Scientist: The target is a DUF739 family protein from Enterococcus: MMVLYRKPNSLEGKRVKKIDIVYDYELLKDKISEKGLTQETLAPKLNMSRTSLNLKMNSKSNFTQTEIKVMAELLNIPSKELGNYFFKGFVRKNVQNIGEVI

The starting antibody Fv, numbered sequentially along each chain, is: VH: QVQLQESGPGLVKPSQTLSLTCSFSGFSLSIDGMNVGWIRQPSGKGLEWLAHIGGTDYKDYNPSLKSRLTISKDTSKNQVSLKITSVTAADTAVYFCARSRAAKPYFDSWGQGTLVTVSS VL: DIQMTQSTSSLSASVGDRVTITCRASQSVANFLNWYQQKPGKAVKLLIYWASKLQSGVPSRFSGSGSGTDYTLTISSLQQEDFATYFCQQEYTYPLTFGQGTKLEIK

Co-folded model of the target and the binder:
């Protein structure tokens, strides 16, 4: 069970969403382009639609561990560099659907 | 040890549905991130990729044949099946199944192939 | 679709010869190009992947080269067991497509 920070008194009892991370994929985009790939040619190689890949590249959905592993093999990304390509990001406070807090 | 083996009907009449099964061992579609694909070769001709399926529900088909192809899997039996509807003499070929990895559709292990003849 | 053309359908050679088989794509495949060996009655064997990488267990006399649209498979010193049909295949985009094959025959 994942328990996130809960606002005092105004939203008591409502489940707080997970931490929202926006990933920096600029190095990954550069590596994809260096390999001669586009999202259209890459997505089938990952067993996904182009739309699904676009959502992941825009932090609207997460890559699975398997997808990261196969991308790293395809793009010749060493395991010691995975953090720079896939996990560079920041926490964004975003509560628009409940709050008026941004 | 990785092995793949095709089984099929040998002979199919025109307009019927051709059903093929690939039985494999030594790997898993989901655990190992593998795909199984189907490739055919008419006598004296080149190889034609038909379809593939992996551990997820994602499938991909050759667009020239997509309306006649259905690929499916039975993960518990380590089997992948292909159906081709409305067959004609042009579907006579040796049919292969082969393994590839997601992102790497080079086929690193192949079955021996099974001949299917479409004839009245 | 990317069409793969092997301009030579049949090639005769002797044991010990250096043999080169060519493959041309209708557009760049960005080194996503594979080579296979086919012998009658045997499973197809992967030789070279991604233009130049040697598959495990394949003898080092096999090599691949090329870029863009033009690729070659080279056998540096032909052996008796190398008489077979050789196919290229692109994996740059779907549908995956193969060359029509080059049959290497004993002279």

Which site are we considering?

Colleague: A patch of helices and loops within target K35–S49 and T66–L74. All structures and binding effects here are computed rather than measured. The starting design has no reliable pose and serves as the template until something outranks it.

Scientist: Would binding suffer with heavy-chain N35F?

Colleague: Yes, predicted binding suffers. A small CDR-H1 amide becomes a bulky ring, but neither design docks convincingly, so contacts cannot explain the drop.

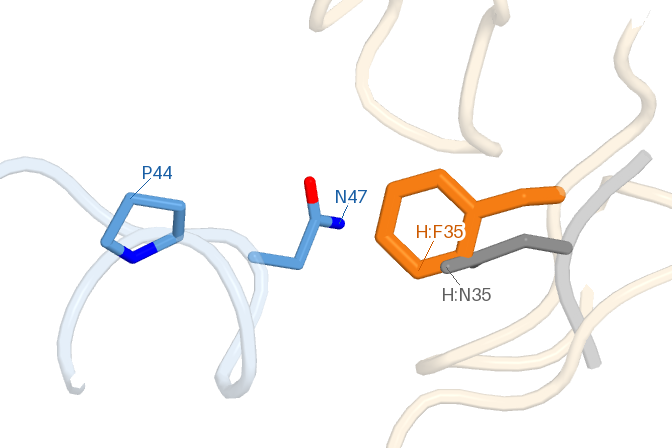
Heavy-chain N35F near target P44 and N47, with the old side chain gray, the new orange and target residues blue. The close-ups each come from a single predicted structure, whose polar contacts are dashed; only those that persist from model to model count as bonds in the text.

Scientist: Are heavy-chain A102Q and light-chain L96A likely to hurt the interaction?

Colleague: Yes, they are predicted to hurt it. CDR-H3 gains an amide and CDR-L3 loses hydrophobic bulk. The pose stays uncertain, and neither replacement can be blamed alone.

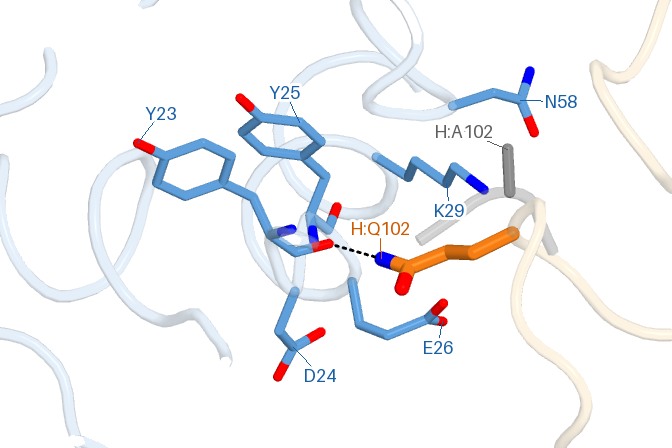
Heavy-chain A102Q near target Y23, Y25 and N58, with the old binder laid onto the new pose.

Scientist: How do heavy-chain A103E and light-chain Y94M alter recognition?

Colleague: Modelled recognition worsens. The pair adds a CDR-H3 charge and removes a CDR-L3 ring, with no dependable pose to show which matters.

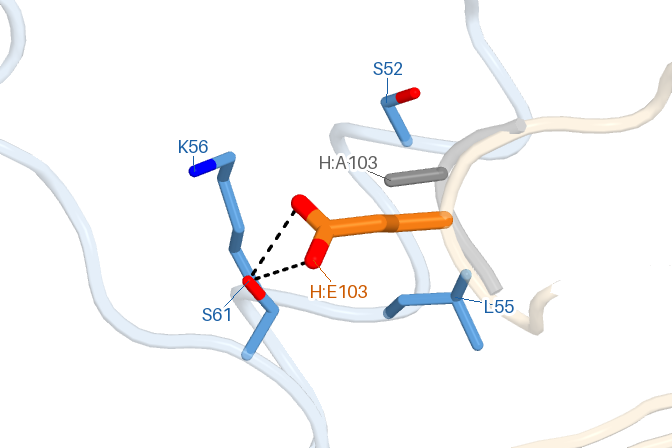
Heavy-chain A103E near target S52, L55 and K56, with the old binder laid onto the new pose.

Scientist: Would heavy-chain P105D strengthen the grip?

Colleague: Yes, the predicted grip strengthens, making this the template. A definite pose emerges, with this CDR-H3 aspartate forming a salt bridge to target K45. Charge pairing probably anchors the loop, and losing proline may also free its backbone.

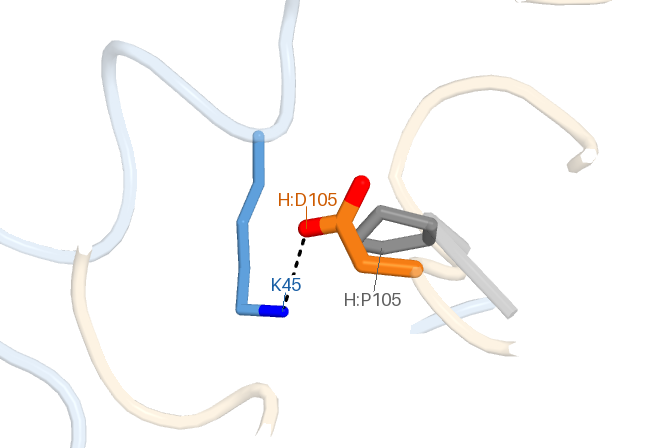
Heavy-chain P105D beside target K45.

Scientist: After light-chain F32W, does binding go down?

Colleague: Yes, computed binding goes down. The CDR-L1 phenylalanine nestles against target K35, L37, K45 and L74, whereas tryptophan leaves the pose uncertain. Its larger ring may not fit among those leucines and lysine stems.

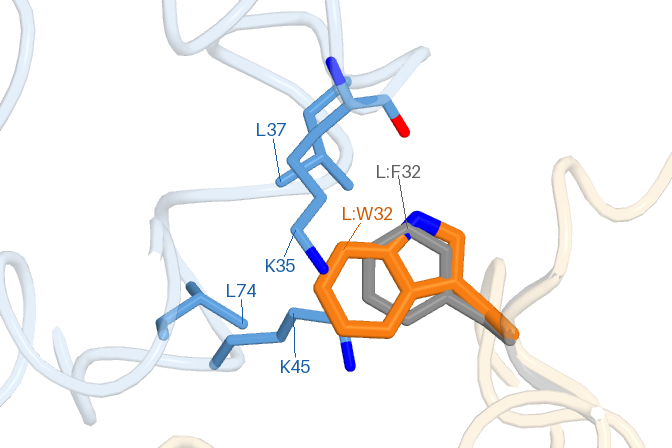
Light-chain F32W laid onto the earlier pose, with target K35, L37, K45 and L74.

Scientist: Should I prioritize heavy-chain K104R?

Colleague: No, predicted binding falls. The CDR-H3 lysine rests against target E73, and with arginine the docking becomes unreliable. Both are positive, so shape may matter in this template.

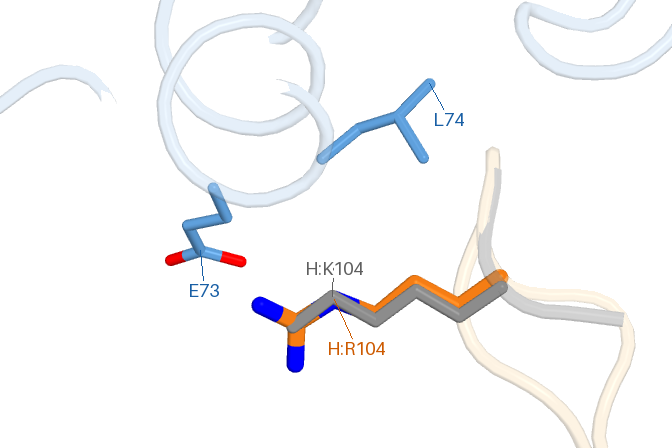
Heavy-chain K104R near target E73 and L74.

Scientist: Would binding suffer with heavy-chain R101N plus light-chain Y92F?

Colleague: Yes, predicted binding suffers badly. In the template, CDR-H3 R101 forms a salt bridge with target E73, while CDR-L3 Y92 hydrogen-bonds to the target G36 backbone and lies against G36, L37 and T41. Removing both charge and hydroxyl leaves no trustworthy pose, and either loss could be responsible.

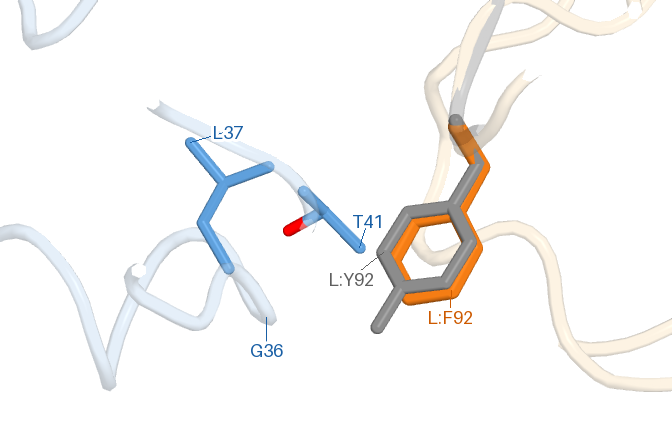
Light-chain Y92F laid onto the earlier pose, with target G36, L37 and T41.

Scientist: Are heavy-chain T56N and A102M likely to hurt the interaction?

Colleague: No, they are predicted to help greatly, and this design becomes the template. CDR-H2 T56 only grazes target N47, whereas asparagine hydrogen-bonds to its backbone. CDR-H3 A102 skims target K45, N47 and V70, whereas methionine settles against L46, N47, T66, E67 and V70, plausibly filling vacant space. Heavy-chain Y58 and K104 lose their packing against target P44 and E73, respectively. The credit belongs to the pair.

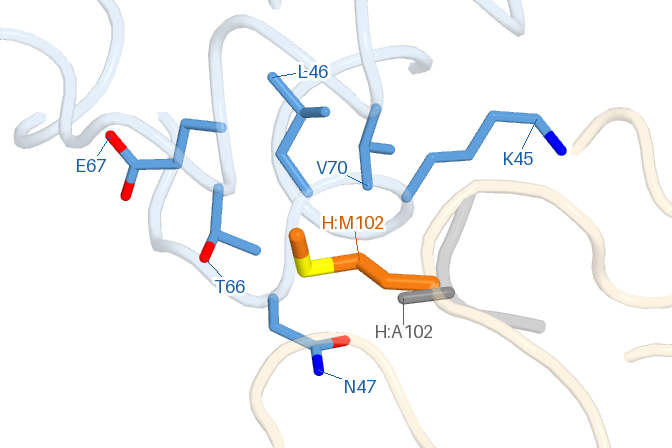
Heavy-chain A102M among target K45, L46, N47, T66, E67 and V70.

Scientist: How does heavy-chain N56S alter recognition?

Colleague: Modelled recognition worsens sharply. Asparagine bonds to the target N47 backbone, while serine gives no settled pose. It may be too short to reach.

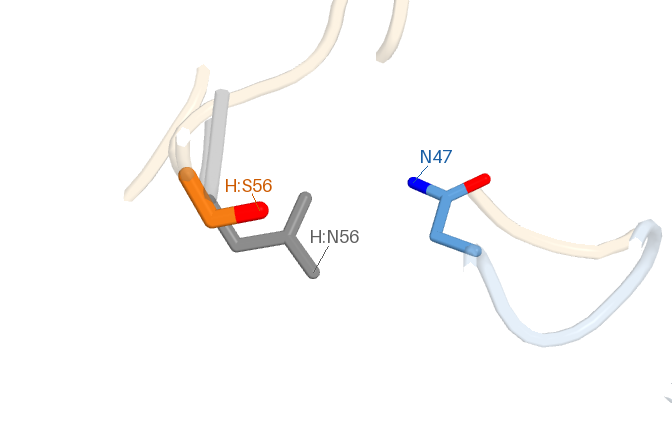
Heavy-chain N56S laid onto the earlier pose, with target N47.

Scientist: Would light-chain Y92Q strengthen the grip?

Colleague: No, predicted binding stays roughly level, so the template stands. Glutamine keeps the hydrogen bond to the target G36 backbone but gives up packing against L37 and T41, and light-chain F32 loses contact with target K45. That suggests the bond matters more than the ring.

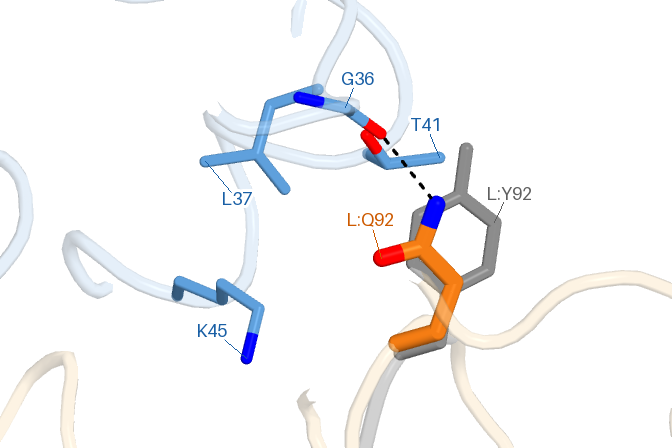
Light-chain Y92Q near target G36, L37, T41 and K45.

Scientist: After heavy-chain G55Y, does binding go down?

Colleague: No, computed binding goes up, and the template takes this replacement. The CDR-H2 glycine has no consistent contact, and tyrosine only brushes target N47 and T66. A like-charge encounter between heavy-chain R101 and target K69 disappears, but it also does with light-chain Y92Q, so the contacts explain little.

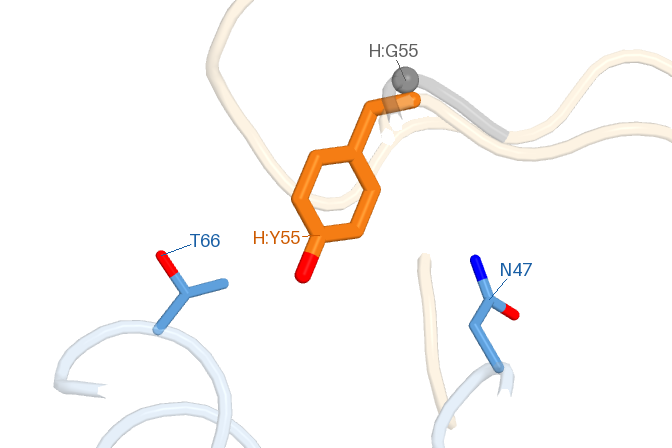
Heavy-chain G55Y near target N47 and T66.

Scientist: Should I prioritize heavy-chain G54Y?

Colleague: No, predicted binding falls steeply. This CDR-H2 glycine lightly touches target N47, and tyrosine leaves the docking unresolved. The position may lack room or need glycine's backbone flexibility.

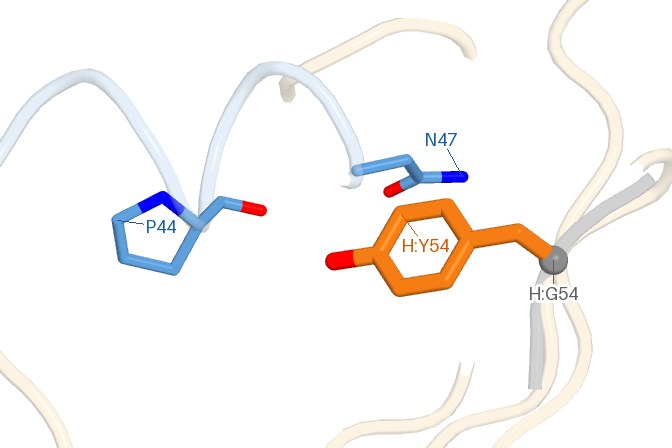
Heavy-chain G54Y laid onto the earlier pose, with target P44 and N47.

Scientist: Would binding suffer with heavy-chain K104R on the current template?

Colleague: No, it is predicted to hold about steady, and lysine stays. Lysine now forms a salt bridge with target E73, which arginine scarcely contacts. New packing between heavy-chain A103 and target V70 may compensate. The same replacement can fare differently in different templates.

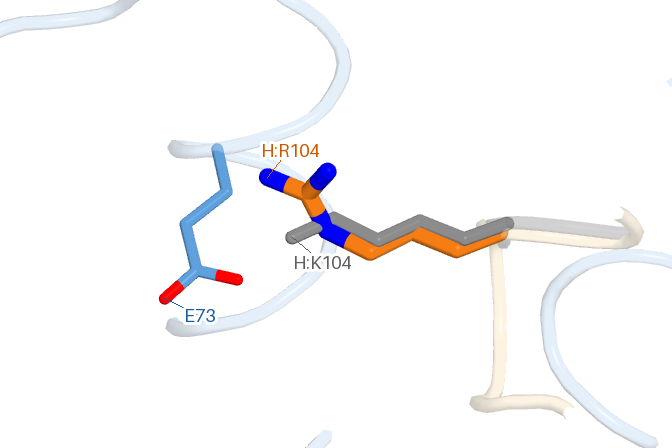
Heavy-chain K104R beside target E73.

Scientist: Is heavy-chain A103Q likely to hurt the interaction?

Colleague: Yes, the predicted harm is large. This CDR-H3 alanine makes a backbone-to-backbone hydrogen bond with target K45 and leans on L74. Glutamine keeps both, adding packing against target K45 and V70 and a hydrogen bond to E73. The contacts don't explain the loss.

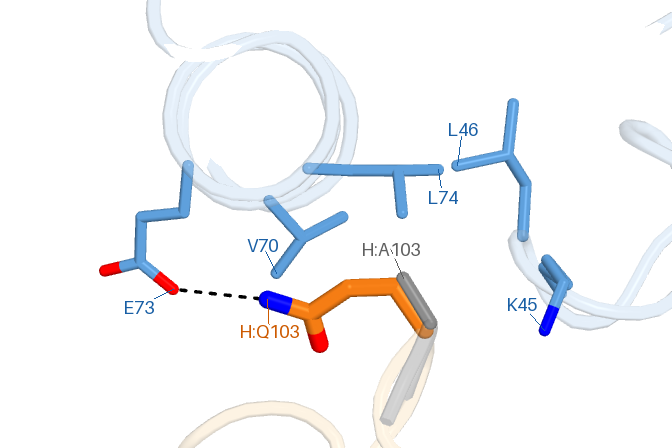
Heavy-chain A103Q among target K45, L46, V70, E73 and L74.

Scientist: How do heavy-chain Y55Q and light-chain Y92T alter recognition?

Colleague: Modelled recognition worsens greatly. Glutamine loses tyrosine's glancing contacts with target N47 and T66. Threonine, perhaps too short, loses the target G36 backbone bond and merely skims G36, L37, T41 and K45. Heavy-chain N56 also loses its bond to the target N47 backbone, and light-chain F32 its packing against target K35 and K45, although heavy-chain A103 gains contact with target V70. The replacements' effects cannot be separated.

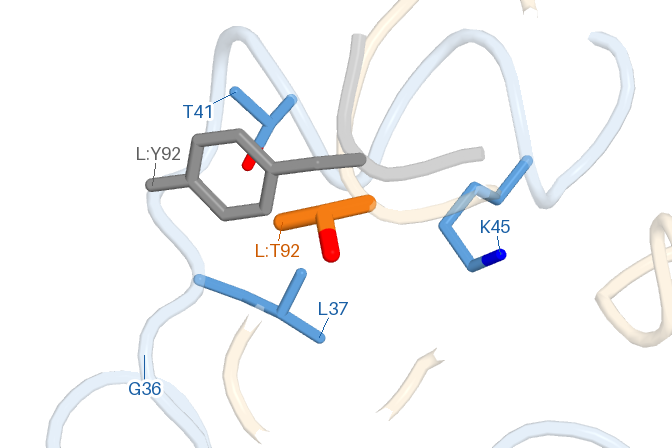
Light-chain Y92T near target G36, L37, T41 and K45.

Scientist: Which design is best overall?

Colleague: The one carrying heavy-chain G55Y, T56N, A102M and P105D, which has a confidently modelled interface and far better predicted binding than the start: VH: QVQLQESGPGLVKPSQTLSLTCSFSGFSLSIDGMNVGWIRQPSGKGLEWLAHIGYNDYKDYNPSLKSRLTISKDTSKNQVSLKITSVTAADTAVYFCARSRMAKDYFDSWGQGTLVTVSS VL: DIQMTQSTSSLSASVGDRVTITCRASQSVANFLNWYQQKPGKAVKLLIYWASKLQSGVPSRFSGSGSGTDYTLTISSLQQEDFATYFCQQEYTYPLTFGQGTKLEIK

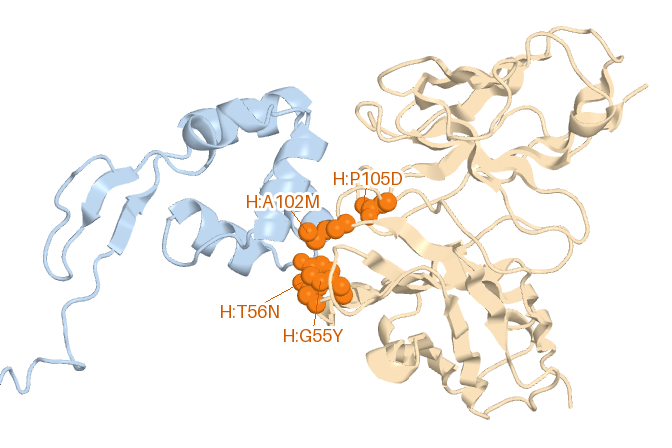
The whole final complex, target pale blue and binder pale orange, with side chains that differ from the start as orange spheres.

Scientist: What does this target want from a binder?

Colleague: The predictions favor complementary charges: acidic heavy-chain D105 and light-chain E91 for target K45, and basic heavy-chain K104 for target E73. They favor hydrogen bonds from heavy-chain N35 and N56 to target N47, and from tyrosine or glutamine at light-chain 92 to the target G36 backbone.

For packing, they favor flexible, hydrophobic heavy-chain M102 against target L46 and V70, aromatic light-chain F32 and W50 against target L74, and heavy-chain Y58 and light-chain Y94 against target P44. Tyrosine also suits heavy-chain 55.

They disfavor shortening heavy-chain N56, removing the heavy-chain R101 charge together with the light-chain Y92 hydroxyl, and enlarging light-chain F32 or heavy-chain G54 or A103, even when extra bulk brings extra contacts.